The starting design is an antibody Fv directed at a bacterial DUF167 domain-containing protein. It sits across a target helix and the neighbouring strands, with CDR-H3 at the centre. All structures and outcomes here come from a predictive model, and real binding may differ.

Target: MNEINKIIHVKVFPISKKERVIQHTSDTFDVYVREPAQKNLANIRVREIIAEHLGIPIAQAVIQTGHRARKKTFMVNTRGTY

Starting design: VH: QVQLQESGPGLVKPSETLSLTCTVSGGSISSIGLIWGWIRQPPGKGLEWIGSINDLLFINYNPSLKSRVTISVDTSKNQFSLKMNSMTAADTAVYYCARNAEGPGGEYFIGARQAFAYWGQGTLVTVSS VL: QSALTQPPSVSGAPGQRVAISCTGSSANTRKFKYVHWYQQLPRTAPKLLIYGNDQRPSGVPDRFSGSQSGTSASLVITGLQPEDEADYFCQSFDLSAGEVVFGTGTKVTVL

Folding the sequences together gives this model.
Amino acid sequence: MNEINKIIHVKVFPISKKERVIQHTSDTFDVYVREPAQKNLANIRVREIIAEHLGIPIAQAVIQTGHRARKKTFMVNTRGTY
Amino acid sequence: QVQLQESGPGLVKPSETLSLTCTVSGGSISSIGLIWGWIRQPPGKGLEWIGSINDLLFINYNPSLKSRVTISVDTSKNQFSLKMNSMTAADTAVYYCARNAEGPGGEYFIGARQAFAYWGQGTLVTVSS
Amino acid sequence: QSALTQPPSVSGAPGQRVAISCTGSSANTRKFKYVHWYQQLPRTAPKLLIYGNDQRPSGVPDRFSGSQSGTSASLVITGLQPEDEADYFCQSFDLSAGEVVFGTGTKVTVL
Repeated sequence: MNEINKIIHVKVFPISKKERVIQHTSDTFDVYVREPAQKNLANIRVREIIAEHLGIPIAQAVIQTGHRARKKTFMVNTRGTY
Repeated sequence: QVQLQESGPGLVKPSETLSLTCTVSGGSISSIGLIWGWIRQPPGKGLEWIGSINDLLFINYNPSLKSRVTISVDTSKNQFSLKMNSMTAADTAVYYCARNAEGPGGEYFIGARQAFAYWGQGTLVTVSS
Repeated sequence: QSALTQPPSVSGAPGQRVAISCTGSSANTRKFKYVHWYQQLPRTAPKLLIYGNDQRPSGVPDRFSGSQSGTSASLVITGLQPEDEADYFCQSFDLSAGEVVFGTGTKVTVL
């Protein structure tokens, strides 16, 4: 595999007591973070959690849509930054 | 109860390619949310991660080994494999395959995702002329 | 490449407490959010002992505990038993590099 680009769908649950991920399908996820939705704090942590969950560097997981919404899409690829 | 078993040659000549296969039973290699890894341990030394593959077929390698390592999956045989080119005496080690904690369909505490809960028994690979 | 440094060895008498440190080289705690610990008995595969800093898998005795603070994590064994004589490895995930990193390993000797 030279390069894989995939869009995944993430629903964010802020202000949770414990960080966790529920993966419903190959491309749909619920992500629970401790951070509030304010000041981009949840977005930063959600990106890190997705990267750790998939076992990839943060640079390979970029929020595509929904920066201000609980339902987001991520572009995920094997090459990292372009 | 998932079980992993490494298979392949125990002796490899210098400059040749190592080929190892991990056979998975009691679970599916295609299950969502799982991470499968290769880890090695030179005799009397520490553990070295070689690389991992996830259910989306994303592969990450140890950068010190990346130029000569390939990990692949054969879903029809429920197996994943390691190839390592240009073997030297420094590559003599016990090679393990492993899978992360928490099975498919379960909830994941994110802190368990990169913890390897299931290991094969390991196979010694000796590189000798 | 990030590293996780452990003392090469620690020792204790039966019933005593021993602690093993696992220290990252970076001041950036966002690299290593969660630390895992493995016990490796001679000539066997590693066994997951602690995950997510402080969680014990089923079947692991409660005399094993883990914690994490700043750039350092710790495994503590209380009530040390002869069967605890083994090698212990910490392990984490470098978020920026996307890499699994194992610690340098610690041999526990029971006197």

Numbering is sequential along each chain. CDR-H3 runs along the target strand at V21, where VH Y108 makes a backbone hydrogen bond, and reaches target E52 and H53 on the helix. CDR-H2 lies near target K6 and T78, while VL covers the helix from target R45 onward. VH E107 forms a salt bridge with target R20, as does VL R30 with target E48. This design is the first parent sequence.

What happens with VH I110L in CDR-H3 and VL F93L in CDR-L3?

Prediction: Binding is greatly reduced. At VH 110, leucine keeps target E19 and I49 and gains V21, but lets go of E52 and H53. VL L93 no longer reaches target G55, and the backbone bond from VL L95 to target I58 disappears. Both sites stay hydrophobic, so shape probably matters, though either edit could be responsible.

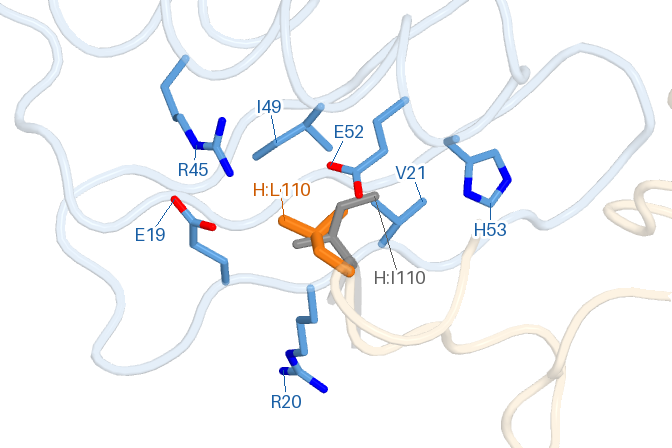
VH I110L near target E19, I49 and H53, with the old side chain gray, the new one orange and target residues blue. Dashes in these pictures mark polar contacts in a single prediction; the description keeps to bonds found in a majority of the models.

How do VH I110V and R113N, both in CDR-H3, fare?

Prediction: This mutant comes out ahead and becomes the parent sequence. Valine gives up target E52 and H53 but rests against E19, R20 and I49. Asparagine keeps arginine's bond to the target H53 backbone, though not to its side chain, and VL F93 gains target I56. Smaller residues may let the loop settle better, but the credit cannot be divided.

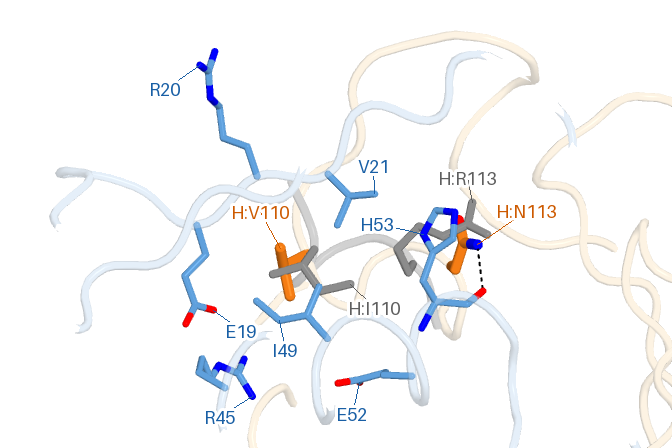
VH I110V and R113N with target E19, R20, I49 and H53.

What if two glycines gain side chains, through VH G33L in CDR-H1 and G111N in CDR-H3?

Prediction: Binding is essentially unchanged, and the parent sequence stays. VH L33 meets target Q23 and H53, where glycine only grazed Q23, while VH N111 finds no lasting partner. VH I32 and L56 lose contacts with target T25, K6 and S26, which may cancel the gain.

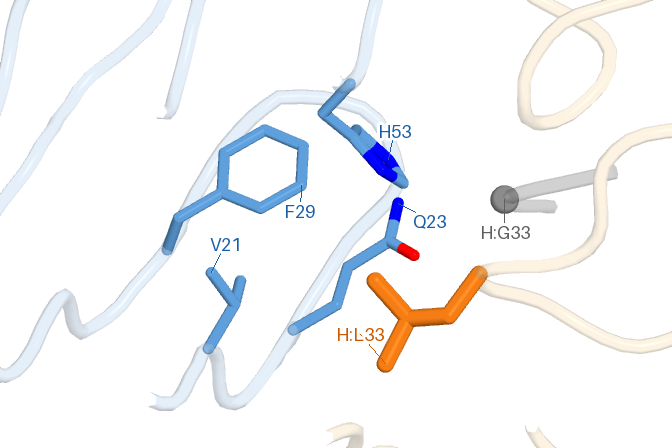
VH G33L beside target Q23 and H53.

What follows from VL L95V and G98F in CDR-L3?

Prediction: The pair sharply diminishes binding and is dropped. Valine keeps target E52 but loses E48 and the backbone bond to I58. Phenylalanine lies against target I56 and P57, which glycine only brushed, and VL F93 loses target I56. The shorter residue or the added ring may unseat the loop.

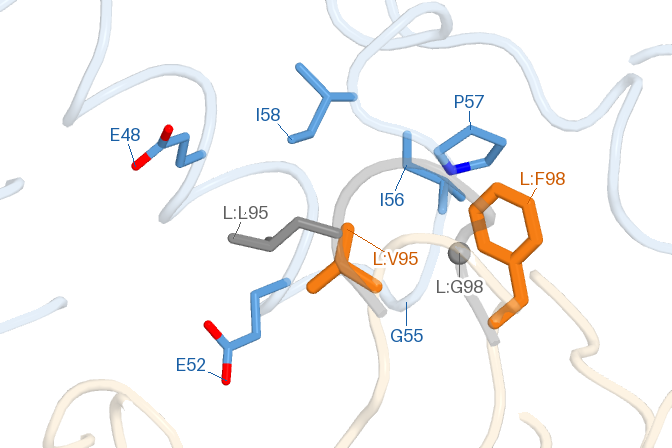
VL L95V and G98F with target E48, E52 and G55 to I58.

Does pairing VH G111R with VL Y34N in CDR-L1 make a difference?

Prediction: The mutant is about level with the parent sequence, which is kept. Arginine, like asparagine before it, makes no stable contact from VH 111. The shorter VL N34 loses tyrosine's hydrogen bond to target E19, and VH N113 shifts from target H53 to E52. A new backbone bond from VH I59 to target T78 may compensate.

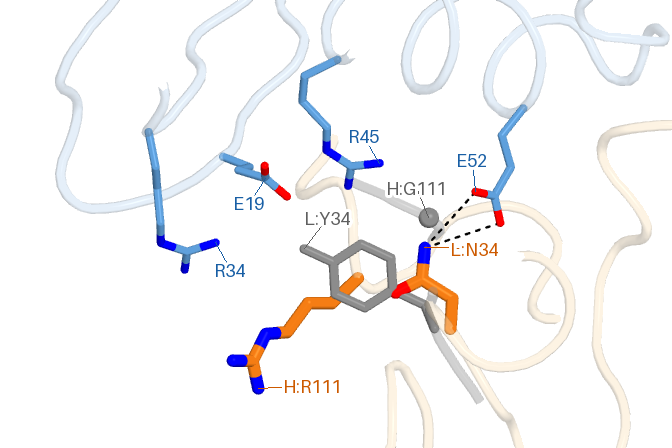
VL Y34N and VH G111R near target E19, R45 and E52.

What about VH Q114H in CDR-H3 with VL S96L in CDR-L3?

Prediction: These edits impair binding and are discarded. Histidine preserves glutamine's bond to the target E52 backbone, and leucine, like serine, only skims target P57 and I58. Elsewhere, VL F93 loses target I56, and VH F58 trades target N77 for I4. The edited residues' own contacts do not explain the decline.

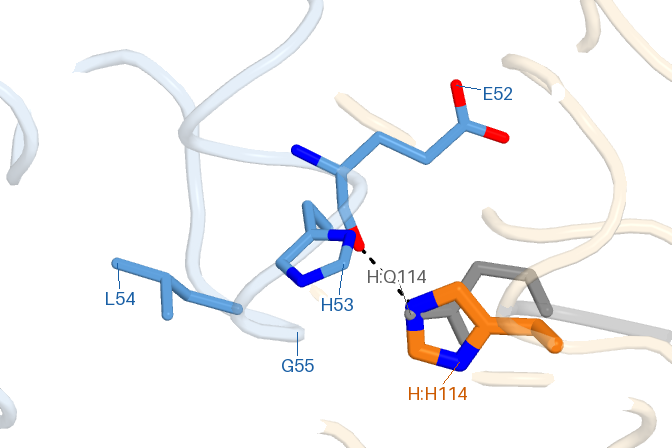
VH Q114H beside target E52 and H53.

How does the interface take VH I32T in CDR-H1 and N54S in CDR-H2?

Prediction: Binding stays much the same, so the parent sequence stands. Threonine, branched like isoleucine, still touches target Q23 and T25. Serine's hydroxyl can do the job of asparagine's amide, and the bond to the target L54 backbone survives.

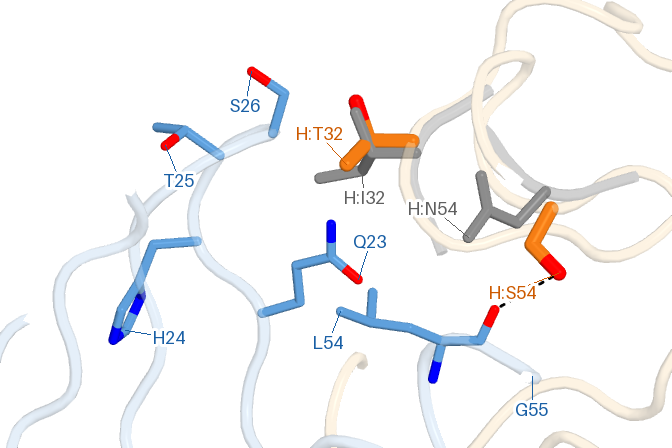
VH I32T and N54S with target Q23, T25 and L54.

Where do VH G105H in CDR-H3 and VL F93Q lead?

Prediction: This mutant falls far behind and is set aside. VH 105 has no persistent target contact before or after. VL F93 covered target E52, G55 and I56, whereas glutamine holds only E52, and hydrogen bonds from VH D55 and Q114 vanish. Losing the broad aromatic face is the likelier cause, although replacing a glycine could also distort CDR-H3.

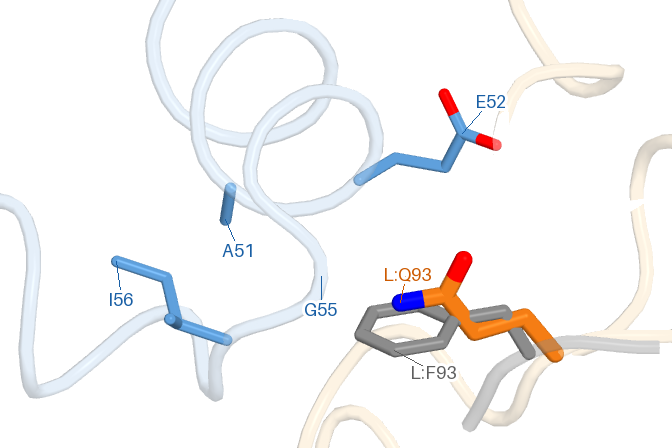
VL F93Q with target E52, G55 and I56.

Suppose VH N113R restores the arginine, alongside VL F93G?

Prediction: Binding is reduced, and neither edit is kept. Arginine regains its bond to the target H53 side chain, but glycine loses everything the ring touched, and VH Q114 leaves target E52. Leucine, glutamine and glycine at VL 93 have each accompanied a decline, suggesting that the ring matters, though none came alone.

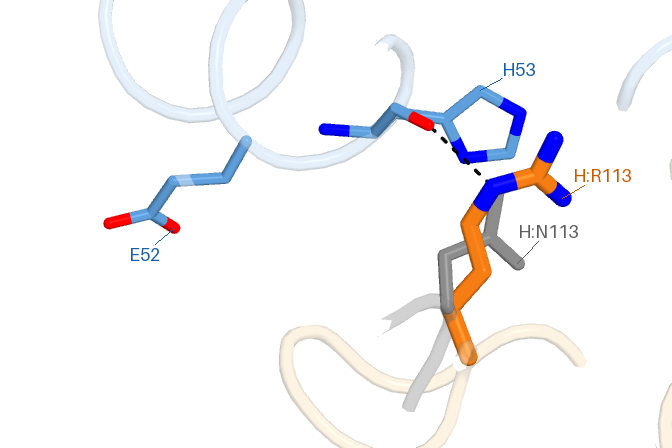
VH N113R beside target E52 and H53.

What is the effect of VH I32D with G106L in CDR-H3?

Prediction: The combination diminishes binding, leaving the parent sequence in place. Aspartate gives up target Q23, keeps T25 and bonds to the S26 backbone. Leucine only brushes target I22, where glycine skimmed V21 to Q23. A carboxylate is costly to pull out of water, and one new bond may not repay that.

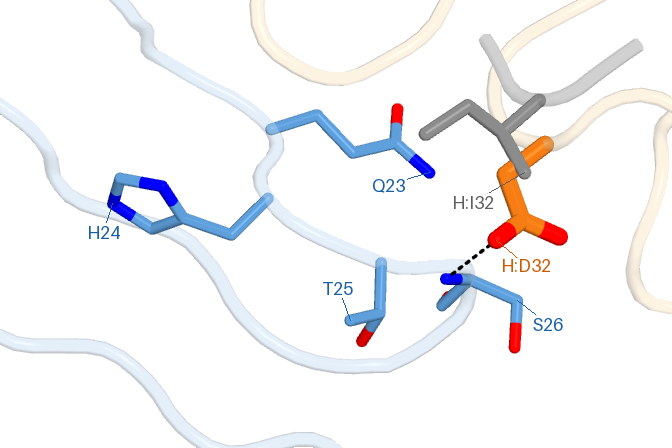
VH I32D near target Q23, T25 and S26.

And if VH I32T is combined with N54Y?

Prediction: There is no clear change in binding, and the edits are not adopted. Tyrosine exchanges the bond to the target L54 backbone for one to Q23, and leans on H53 and L54. VH D55 loses its own bond to target Q23, and VH T32 now makes only glancing contact. This looks like an even trade.

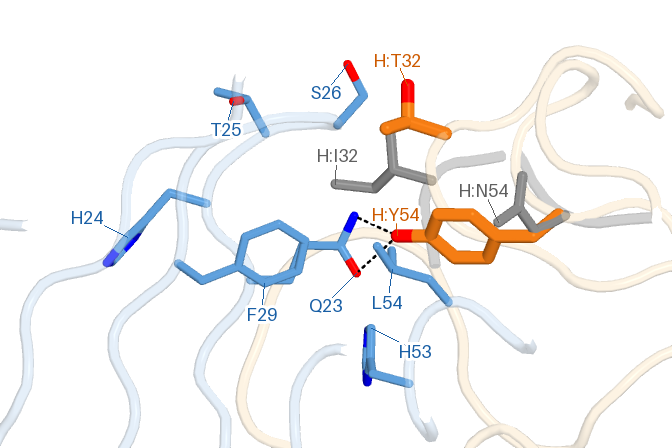
VH N54Y and I32T with target Q23, T25, H53 and L54.

What does VH G106L do together with Y108F in CDR-H3?

Prediction: Binding is improved, and this mutant becomes the parent sequence. VH L106 now pairs its backbone with that of target Q23. Phenylalanine keeps tyrosine's backbone bond to target V21 and its contact with H53, and adds Q23. VH A112 also gains a bond to target E52. Shedding the hydroxyl may let the loop lie closer to the strand. G106L made no such backbone pairing alongside I32D, so its effect seems to depend on context.

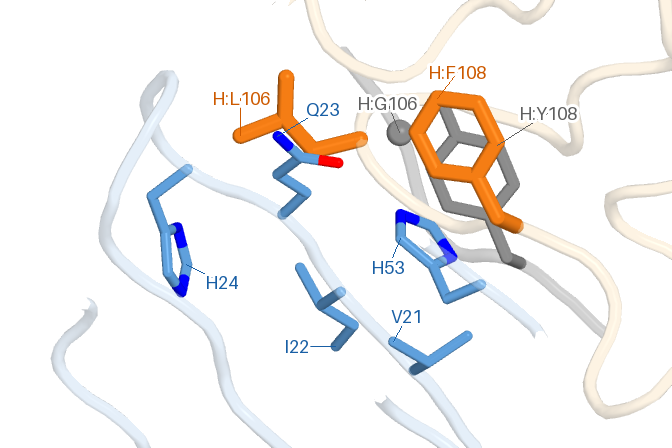
VH Y108F and G106L along target V21 to Q23, with H53 nearby.

How do VH N60H in CDR-H2 and VL L95F perform?

Prediction: They come out behind, and both are dropped. Histidine touches target I56 and P57 but forfeits asparagine's bond to the G55 backbone. Phenylalanine keeps the backbone bond to target I58 yet loses A51. VH A112, VH Q114 and VL Y34 lose bonds to the helix, so the bulkier rings may disturb the fit.

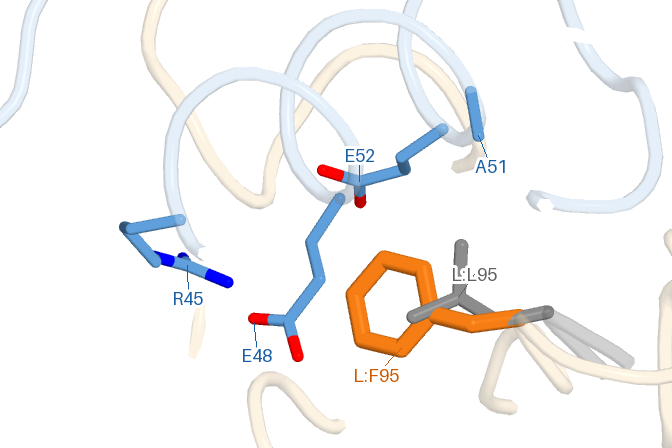
VL L95F against target E48, A51 and E52.

What comes of VH I35F in CDR-H1 with VH V110L?

Prediction: The edits severely impair binding and are not carried forward. Phenylalanine reaches target H53 to G55, where isoleucine only grazed H53. Leucine loses target R20 and V21, and the backbone of VH A112 to Q114 lets go of target E52. Both mutants with leucine at VH 110 fare poorly, hinting that branching next to the backbone suits this site, though the new ring could also be intruding.

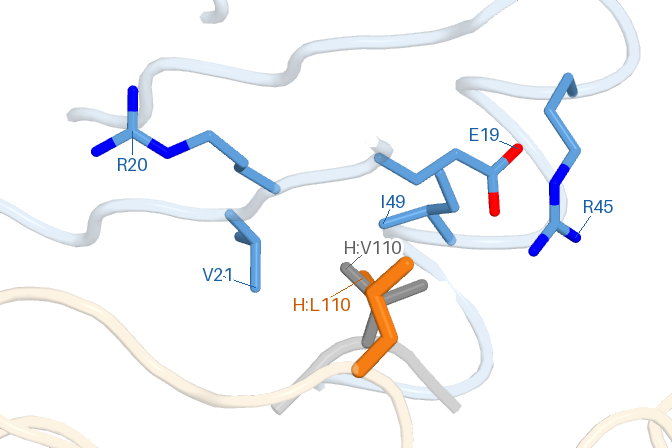
VH V110L with target E19 to V21 and I49.

What happens with VH F58I in CDR-H2 and P104I in CDR-H3?

Prediction: Binding is roughly unchanged, and the parent sequence remains. VH F58 spanned target I4, K6 and V76 to T78, whereas isoleucine reaches only T78. VH 104 stays clear of the target. The lost contacts would suggest a decline, so that patch may contribute less than it appears to.

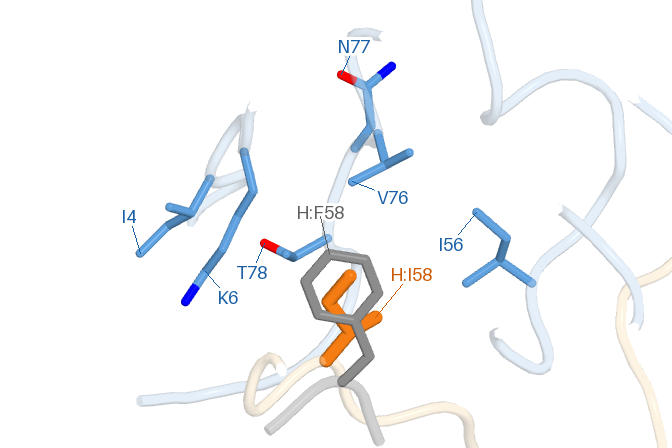
VH F58I near target I4, K6 and V76 to T78.

The best design carries VH G106L, Y108F, I110V and R113N, all in CDR-H3. It has a confidently modelled interface and comes out far ahead of the start in the prediction.

Final design: VH: QVQLQESGPGLVKPSETLSLTCTVSGGSISSIGLIWGWIRQPPGKGLEWIGSINDLLFINYNPSLKSRVTISVDTSKNQFSLKMNSMTAADTAVYYCARNAEGPGLEFFVGANQAFAYWGQGTLVTVSS VL: QSALTQPPSVSGAPGQRVAISCTGSSANTRKFKYVHWYQQLPRTAPKLLIYGNDQRPSGVPDRFSGSQSGTSASLVITGLQPEDEADYFCQSFDLSAGEVVFGTGTKVTVL

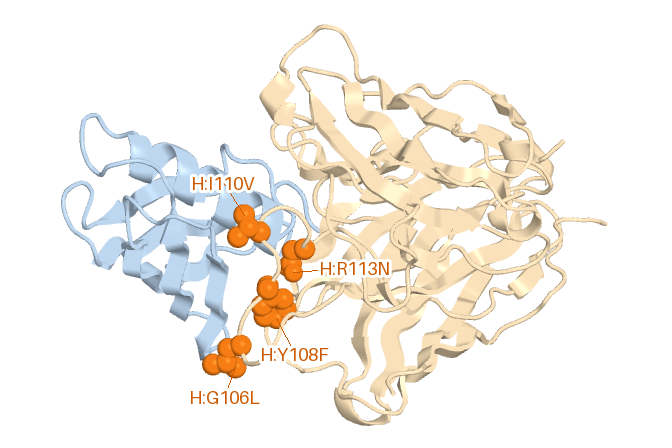
The final complex, with the target pale blue, the binder pale orange and side chains that differ from the start as orange spheres.

For this target, the predictions favor a CDR-H3 that pairs its backbone with target V21 and Q23 while VH 112 to 114 hydrogen-bond to target E52 and H53. They favor leucine at VH 106 together with phenylalanine at VH 108, and compact valine at VH 110 together with asparagine at VH 113. In VL, they favor an aromatic ring at 93 over target E52, G55 and I56, and leucine at 95 against the helix. The salt bridges to target R20 and E48 persist, but their worth is untested.

VH 54, 58 and 111 appear more tolerant. The edits to avoid are leucine at VH 110, aspartate at VH 32, loss of the VL 93 ring and added bulk in CDR-L3, although each was seen only alongside another edit.